# Substitutions in a minibinder against a Strongylidae histone deacetylase domain-containing protein

Target sequence: MYFISDESMLNHYCPWDTYHIEVPERLSTILEVTKNPELSKSIRNLQLRSATEEDLEMVHTKKYISDIKRTKDMTKEEQEEFCSNFEDIYVNRQTFDIALLAAGCAFQLVDAVSETGTPGFAAIRPPGHHAFPDRGCGFCIFNNVALAAKYVSTILIVRKE

Starting binder: GEYFYFKKYEDLVEAEDLEDDNIFVGFPEADEDGNPIVTVIAVVDDKVYILTIDEDGNITKEQVN

Predicted starting complex, target first:
């Protein structure tokens, strides 16, 4: 199966609560499992990709994307205040770029799977399942799942033409 | 176990009787309480589905196109 992830995604951590329940170690545990010889010989690693801000507009508002981007320039205290307006998210100065990488890796996986029919797994963070078009929620910044699903839908439309 | 996400991915594919010629993209995710879930994007007959399976084996399925 295809597999895509990157150790740089471990750099998305909560600066004001080191014991947050959505910890980077969830990813590092998965990465250690993929190094097991029985699994690693069955895995095809893919090249990384970062989403553009335009790509995110398939799901998210321009204002929300811009608001998350500004967190790169915030202090820890400003980031905590910003996140207090959402239900359970955190950011740091690397989060926006890491979130672009996570979404882009989802697109990269979709491309490989759609070309070959071989299934794949994206071990990415921040997670995406709960994010709304105009707000983060449930540890999720951008909705990687919704973005990937729209990306798949675009591929299916092109194939029918 | 340490293979939890891969095992849940396999359980979801089996429970939904998904074929190898479908597009399957899996994601390790977490619920609001931090409990692990697996989310899958599947394509069946040009219909795009988002499926989830939690640690108790509860499955959700939603067509999105």
């Amino acid at each position: 199966m295809y597999f895509i992830s990157d150790e740089s995604m471990l750099n998305h951590y909560c600066p004001w609560d080191t014991y947050h329940i959505e910890v980077p170690e969830r990813l590092s545990t998965i990465l250690e499992v993929t190094k097991n010889p029985e699994l690693s010989k069955s895995i095809r690693n893919l090249q990384l990709r970062s989403a553009t801000e335009e790509d995110l507009e398939m799901v998210h508002t321009k204002k929300y994307i811009s608001d998350i981007k500004r967190t790169k320039d915030m202090t820890k205290e400003e980031q905590e205040e910003f996140c207090s307006n959402f239900e359970d998210i955190y950011v740091n100065r690397q989060t926006f770029d890491i979130a672009l990488l996570a979404a882009g890796c989802a697109f990269q996986l979709v491309d490989a799977v759609s070309e070959t029919g071989t299934p794949g797994f994206a071990a990415i963070r921040p997670p995406g399942h709960h994010a709304f078009p105009d707000r983060g929620c449930g540890f999720c910044i951008f909705n990687n799942v919704a973005l990937a699903a729209k990306y798949v839908s675009t591929i299916l439309i092109v194939r029918k033409e | 176990g340490e293979y939890f996400y891969f095992k849940k991915y396999e359980d979801l594919v089996e429970a939904e009787d998904l074929e190898d010629d479908n597009i399957f993209v899996g994601f390790p995710e977490a619920d609001e309480d931090g409990n692990p879930i697996v989310t899958v994007i599947a394509v069946v007959d040009d219909k795009v589905y988002i499926l989830t399976i939690d640690e108790d084996g509860n499955i959700t399925k939603e067509q999105v196109n």

All structures and effects described here are predicted, and none rests on a binding measurement.

## 1. Y9L + V48T

Binder Y9, in the helix, lies against target F121, and V48, in the third strand, meets target V152. For binding, the pair is predicted to be neutral, and the parent (the best design so far) stays. L9 keeps F121 and adds target M1, while the more polar T48 only grazes V152. A small gain may offset a small loss.

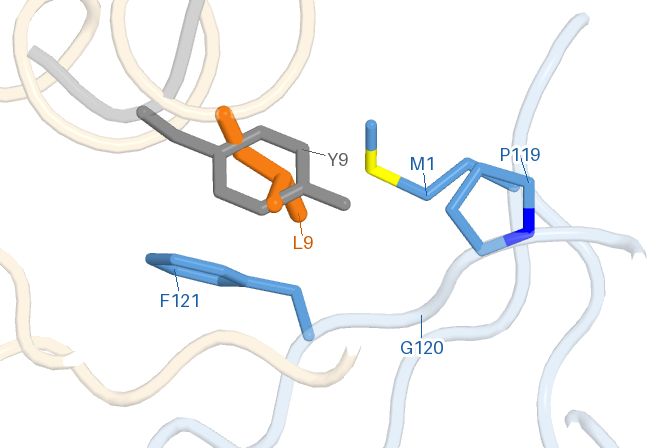
Y9L near target M1, P119, G120 and F121, with the old side chain gray, the new one orange and target residues blue. Only one of the repeated predictions is pictured each time, with dashes for its possible hydrogen bonds; the text follows the consensus of the predictions, so the two can differ.

## 2. Y3F + E32R

Binder loop residue Y3 contacts target V33 and hydrogen-bonds to N36; E32, in another loop, skims target H130 and F139. The substitutions have no appreciable predicted effect and are dropped. F3 loses the hydrogen bond, while R32 meets H130 and forms a salt bridge with target E87. Such a bridge may be worth little if exposed to water.

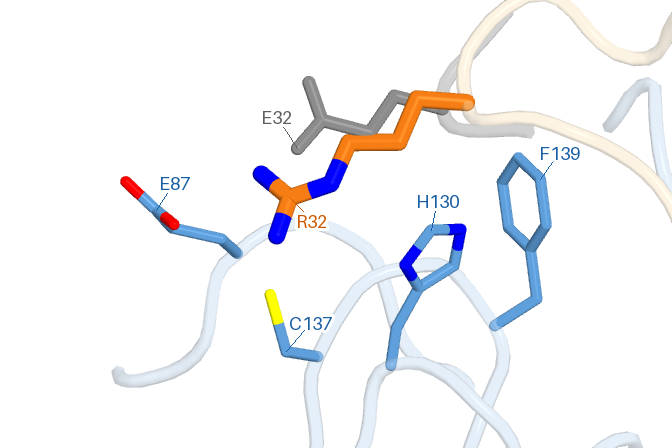
E32R with target E87, H130, C137 and F139.

## 3. F6Y + N22D + G26A + A30V

Binder F6 sits among target M1, F3, V33, T34, L39 and F121, and N22 brushes target G117. In the first strand, G26 pairs with the target backbone at G120 and A122, and the A30 backbone hydrogen-bonds to target H130.

The prediction places this variant above the parent, which it replaces. A26 keeps the pairing and adds contact with F121, and V30 reaches target R26 and F139. Y6 retains only M1 and F121, and D22 has no stable partner. Extra nonpolar surface along the strand may explain the gain, although no substitution is isolated.

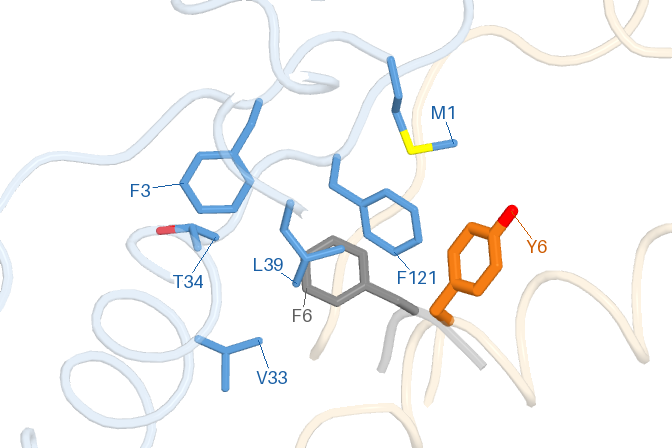
F6Y with target M1, F3, V33, T34, L39 and F121.

## 4. Y3I + V25E

Binder Y3 now lightly touches target L39, and first-strand V25 rests on target L109 and V110. With these substitutions, the modelled complex seems much more loosely bound, and the parent stays. I3 has no lasting contact, and E25 lies against target A106, L109 and V110. The likely cost is stripping water from a carboxylate in a nonpolar site.

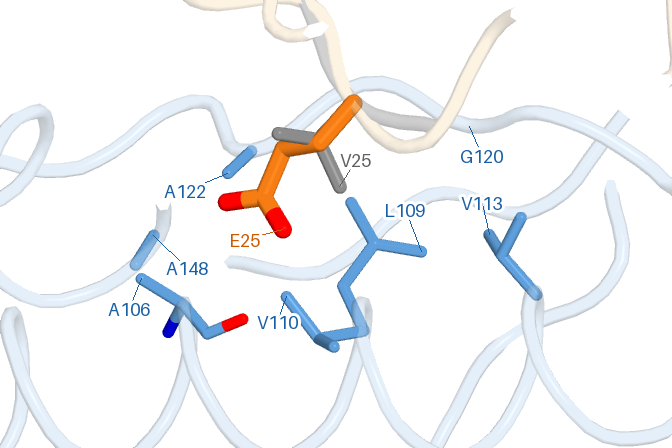
V25E with target A106, L109, V110, V113, G120, A122 and A148.

## 5. V13I + F24L

Binder V13, in the helix, has no regular target contact. First-strand F24 pairs with the target G120 backbone and touches V110, V113, S114 and V152. For predicted binding, the pair is beneficial and is carried forward. I13 stays off the interface and L24 keeps only the backbone pairing, while binder I23 gains target S114 and binder V43 gains V152. The smaller leucine may let its neighbors settle, but the contacts give no clear explanation.

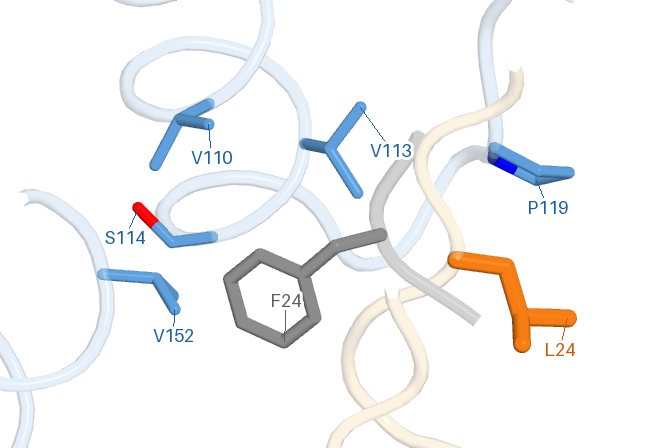
F24L with target V110, V113, S114, P119 and V152.

## 6. D31G + D33N

Binder D31, ending the first strand, grazes target H130 and F139, and loop residue D33 grazes target I21. No clear effect is predicted, so the parent is retained. G31 and N33 remain peripheral, suggesting that neither negative charge matters much.

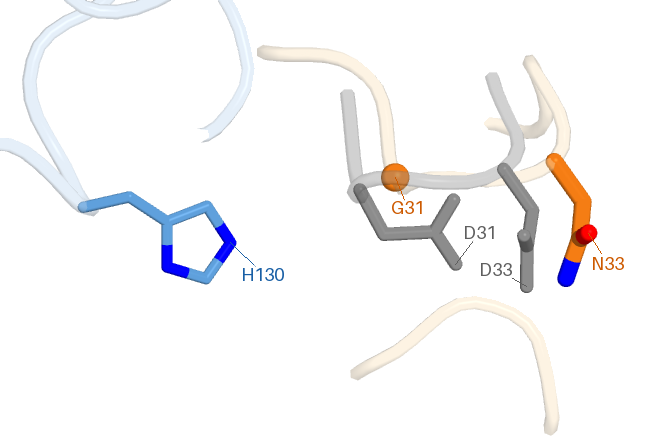
D31G + D33N, shown with target H130.

## 7. Y5E + Y9W + D22T + L24I

In the binder helix, Y5 hydrogen-bonds to target R26 and contacts I30, while Y9 meets target F121. D22 brushes target G117, and L24 pairs with target G120.

The variant is predicted to fall below the parent and is discarded. E5 and T22 have no stable partners, W9 keeps F121, and I24 adds target P119. Binder Y6 also loses F121. Weaker anchoring of the helix is one plausible cause.

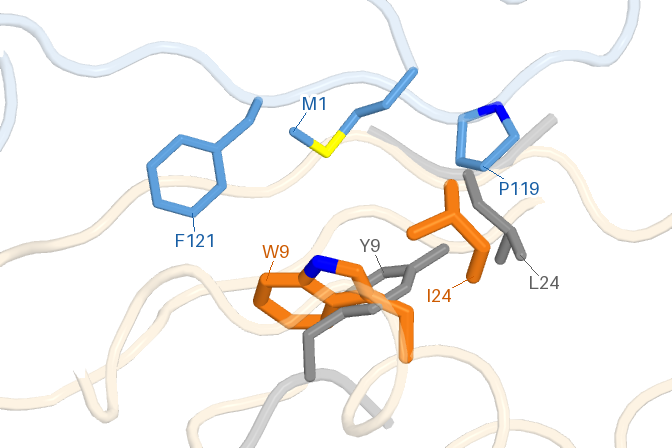
Y9W + L24I with target M1, P119 and F121, the old binder superposed on the new pose.

## 8. Y9H + V43I

Binder Y9 contacts target F121, and second-strand V43 contacts target V152 and L156. The complex is expected to be more loosely bound, and the parent stays. Both new residues keep those partners, but binder I23 loses target S114 and binder V48 loses V152. Isoleucine may crowd its neighbors, or the more polar histidine may suit F121 less well.

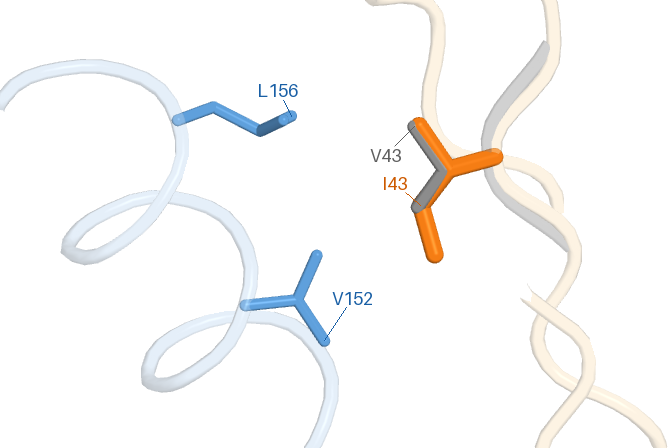
V43I with target V152 and L156.

## 9. Y5K + L24A + E29D + D31E

Binder Y5 engages target R26 and I30, and L24 pairs with target G120. First-strand E29 hydrogen-bonds to target H129 and the G128 backbone, while D31 skims target H130 and F139.

The set is predicted to be detrimental and is rejected. K5 puts a positive charge near R26. A24 keeps the pairing, D29 forms rearranged hydrogen bonds to R26 and H129, and E31 stays marginal. Charge repulsion and loss of the tyrosine ring probably contribute.

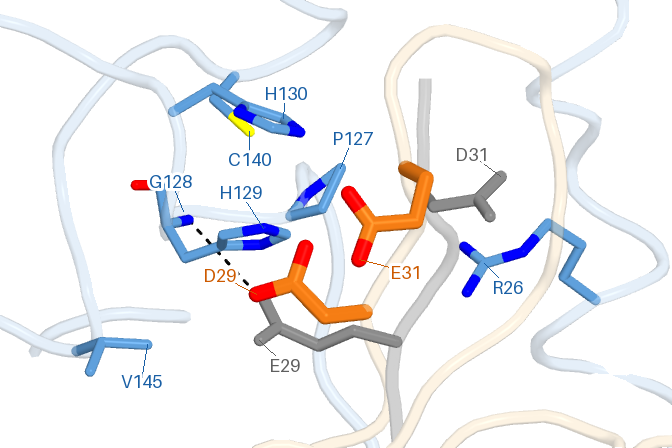
E29D + D31E with target R26, P127, G128, H129, H130, C140 and V145.

## 10. V25H + I50F

Binder V25 rests on target L109, V110 and V113, and third-strand I50 on target V145. The predicted effect is strongly unfavorable, and the parent stays. H25 keeps the same partners and F50 adds target A146 and A149, but binder I23, V43 and V48 lose contacts. Together with round 4, this suggests that position 25 tolerates larger, polar side chains poorly, although F50 may share the cost.

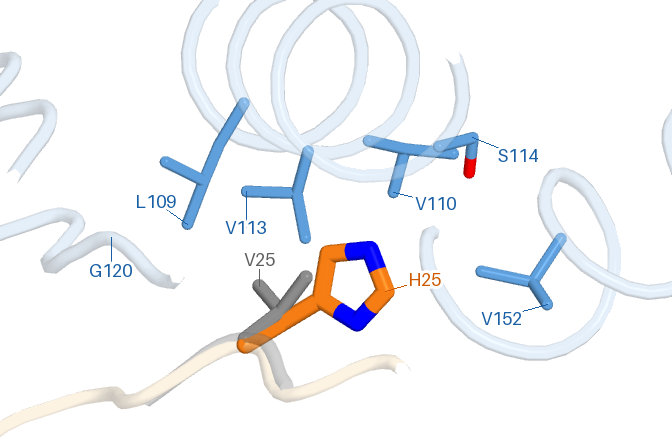
V25H with target L109, V110, V113, S114, G120 and V152.

## 11. E29N + D46S

Binder E29 hydrogen-bonds to target G128 and H129, and loop residue D46 forms a salt bridge with target K160. The prediction puts the variant level with the parent, which is kept. N29 and S46 make only glancing contacts. The lost polar interactions may do little more than repay the cost of shedding water.

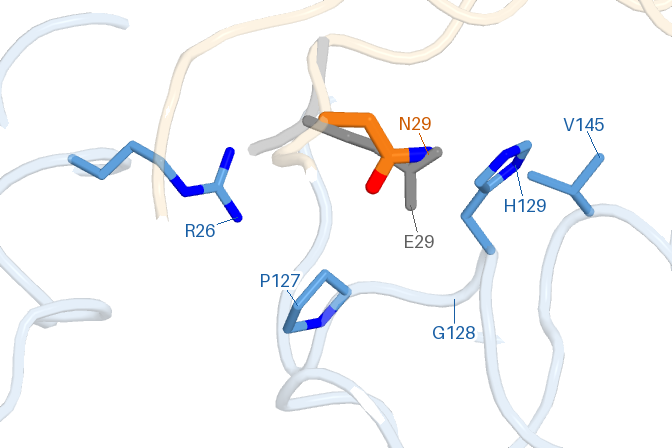
E29N with target R26, P127, G128, H129 and V145.

## 12. D22N + V43A

Binder D22 brushes target G117, and V43 contacts target V152 and L156. The modelled complex seems more loosely bound, so neither substitution is kept. N22 remains marginal, while A43 loses V152. Alanine probably underfills the site; given round 8, valine may be close to the best size.

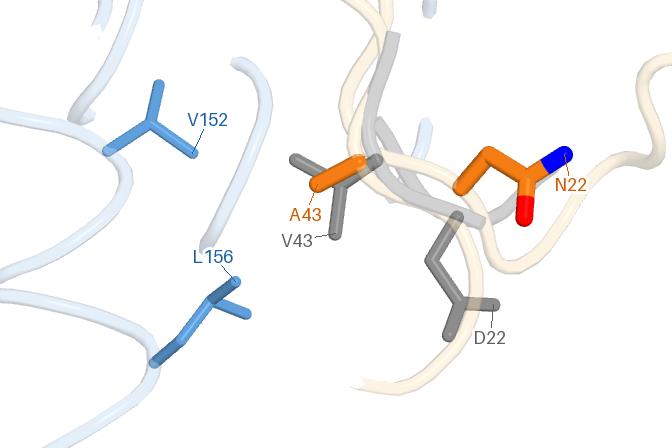
D22N + V43A, shown with target V152 and L156.

## 13. F27W + P28M

In the binder's first strand, F27 sits among target A106, A122, I124 and V145, and P28 meets target I30, F121 and A123. The pair is predicted to be highly detrimental and is discarded. W27 trades V145 for target A148. M28 keeps its partners and adds a backbone hydrogen bond to A122, while binder Y6 loses F121. The added bulk may strain a snug fit, and losing proline may loosen the strand.

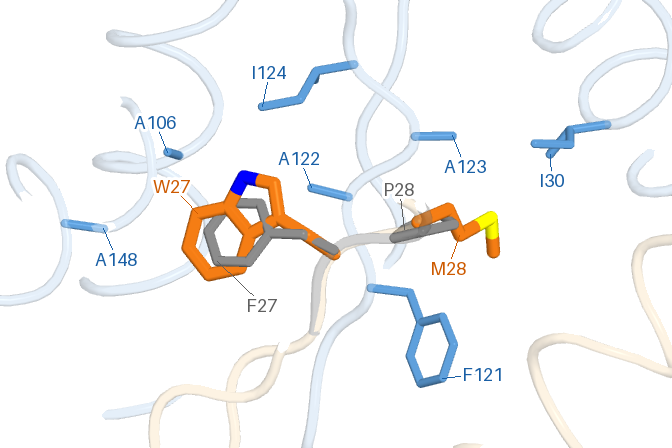
F27W + P28M with target I30, A106, F121, A122, A123, I124 and A148.

## 14. F27M + E32I + P36G + I37V

Binder F27 occupies the nonpolar site around target I124, and E32 skims target H130 and F139. In the second strand, P36 has no regular target contact and I37 meets target H129.

Little net effect is predicted, and the parent stays. M27 lies against target I124, N144 and V145, I32 meets H130, G36 grazes target R26, and V37 loses H129. Flexible methionine appears to be an adequate stand-in for phenylalanine, unless the other substitutions mask a cost.

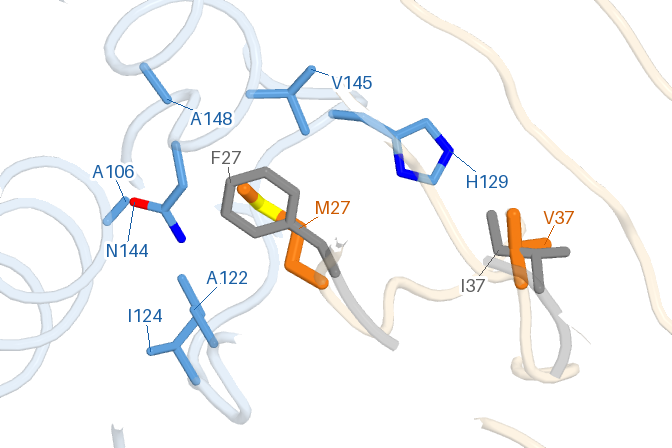
F27M + I37V with target A106, A122, I124, H129, N144, V145 and A148.

## 15. E2N + D31E

Binder E2, near the N terminus, touches target V33, and D31 grazes target H130 and F139. The variant is computed to stand level with the parent and is not adopted. N2 keeps V33 and E31 remains peripheral. This neutral result makes D31E an unlikely source of the loss in round 9.

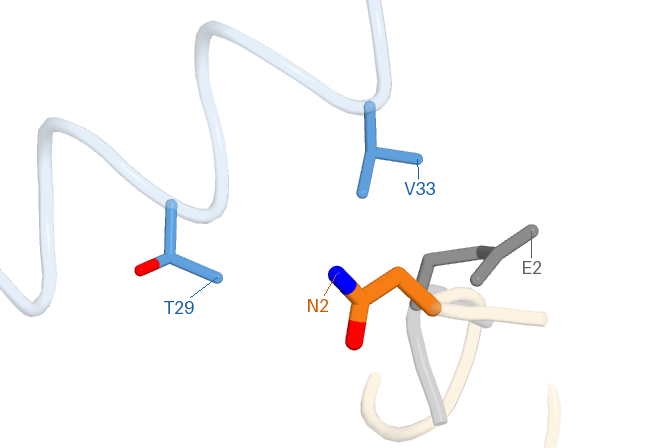
E2N with target T29 and V33.

## 16. Y9R + G34M

Binder Y9 lies against target F121, and G34, opening the second strand, skims target I21 and F139. The modelled complex seems more loosely bound, and the parent stays. R9 keeps F121 and M34 reaches target I21, E22 and R26, but binder I23 loses target V113 and S114. A charge beside F121 may be costly, or the turn may need glycine's flexibility.

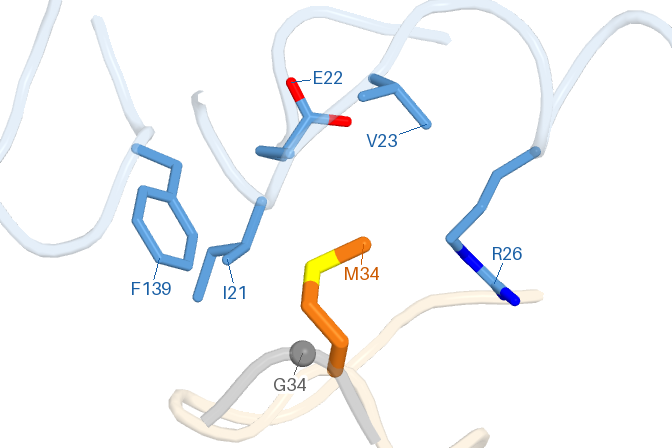
G34M with target I21, E22, V23, R26 and F139.

## 17. Y6K + Y9I + E29D + E32R

Binder Y6 and Y9 both contact target F121, with Y6 also meeting M1. E29 hydrogen-bonds to target G128 and H129, and E32 brushes target H130 and F139.

For predicted binding, the set is detrimental and is dropped. K6 and I9 lose their target contacts, D29 makes only light ones, and R32 again bridges to target E87. Because variants with E32R or with weakened contacts at position 29 were neutral earlier, the helix substitutions are the likelier cause.

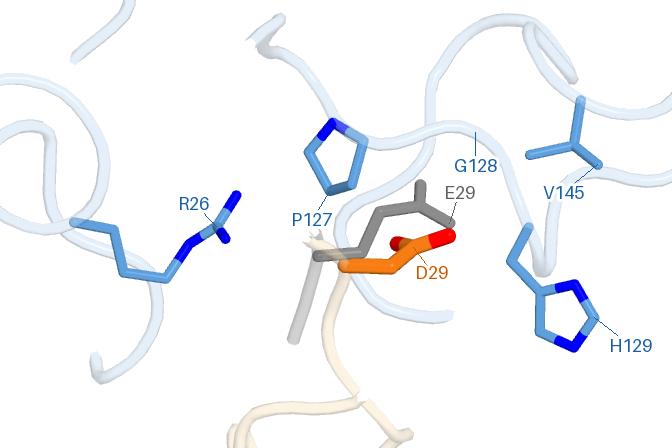
E29D with target R26, P127, G128, H129 and V145.

## 18. Y5D + A26L

Binder Y5 engages target R26 and I30, while A26 pairs with target G120 and A122 and touches F121. The predicted effect is unfavorable, and the parent is retained. D5 has no stable partner. L26 keeps the alanine's contacts, but binder Y6 loses target M1 and F121. Leucine may displace the helix, and the loss of Y5 may also matter, as in rounds 7 and 9.

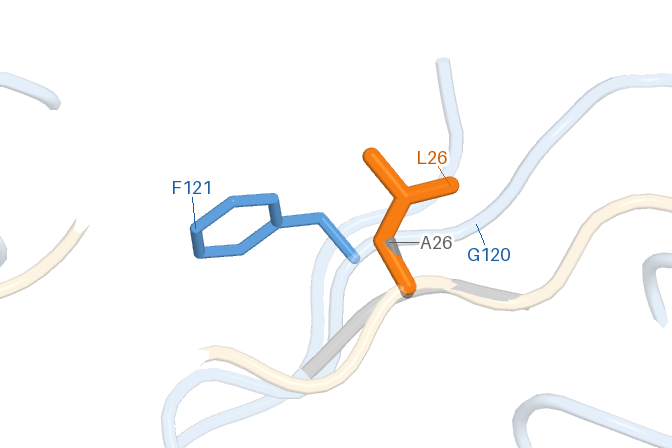
A26L with target G120 and F121.

## 19. I37Y + T39V

In the binder's second strand, I37 contacts target H129 and T39 contacts target V145. The prediction places this variant above the parent, and both substitutions are kept. Y37 hydrogen-bonds to target H129 and H130, and V39 touches both H129 and V145. Tyrosine plausibly offers the histidines a polar partner, while valine replaces a hydroxyl with a methyl beside nonpolar V145. Their contributions are not separated.

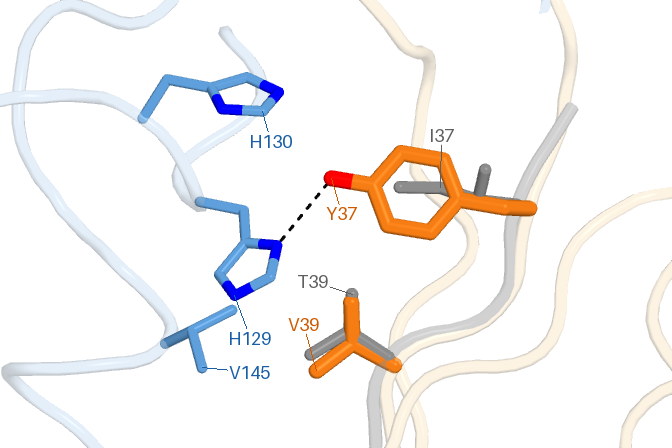
I37Y + T39V with target H129, H130 and V145.

## Final design and target preferences

The best design carries F6Y + V13I + N22D + F24L + G26A + A30V + I37Y + T39V. It is predicted to bind far better than the starting binder, with a confidently modelled interface.

Final binder: GEYFYYKKYEDLIEAEDLEDDDILVAFPEVDEDGNPYVVVIAVVDDKVYILTIDEDGNITKEQVN

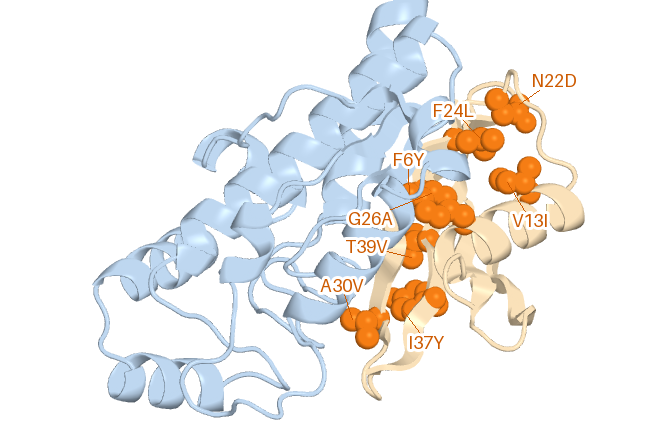
The final complex, with the target pale blue, the binder pale orange and side chains that differ from the start as orange spheres.

The predictions favor a binder strand that pairs with target G120 and A122 through positions 24 and 26 and carries well-fitted nonpolar side chains. These include leucine at 24, valine at 25 against target L109, V110 and V113, alanine at 26, phenylalanine or possibly methionine at 27, proline at 28 and valine at 30.

In the helix, they favor tyrosines at 5, 6 and 9 over target I30, M1 and F121, with leucine tolerated at 9. In the second strand, they favor tyrosine at 37 beside target H129 and H130, valine at 39 against V145, and valine at 43 against L156. Binder I23, I41 and I50, none tested alone, complete the nonpolar face.

Since every round combines substitutions, these preferences are inferences. The predictions argue against polar or charged residues at 25, charges at 5, 6 or 9, and added bulk across 26 to 28. Peripheral charges and salt bridges at 2, 31 to 33 and 46 appear to offer little.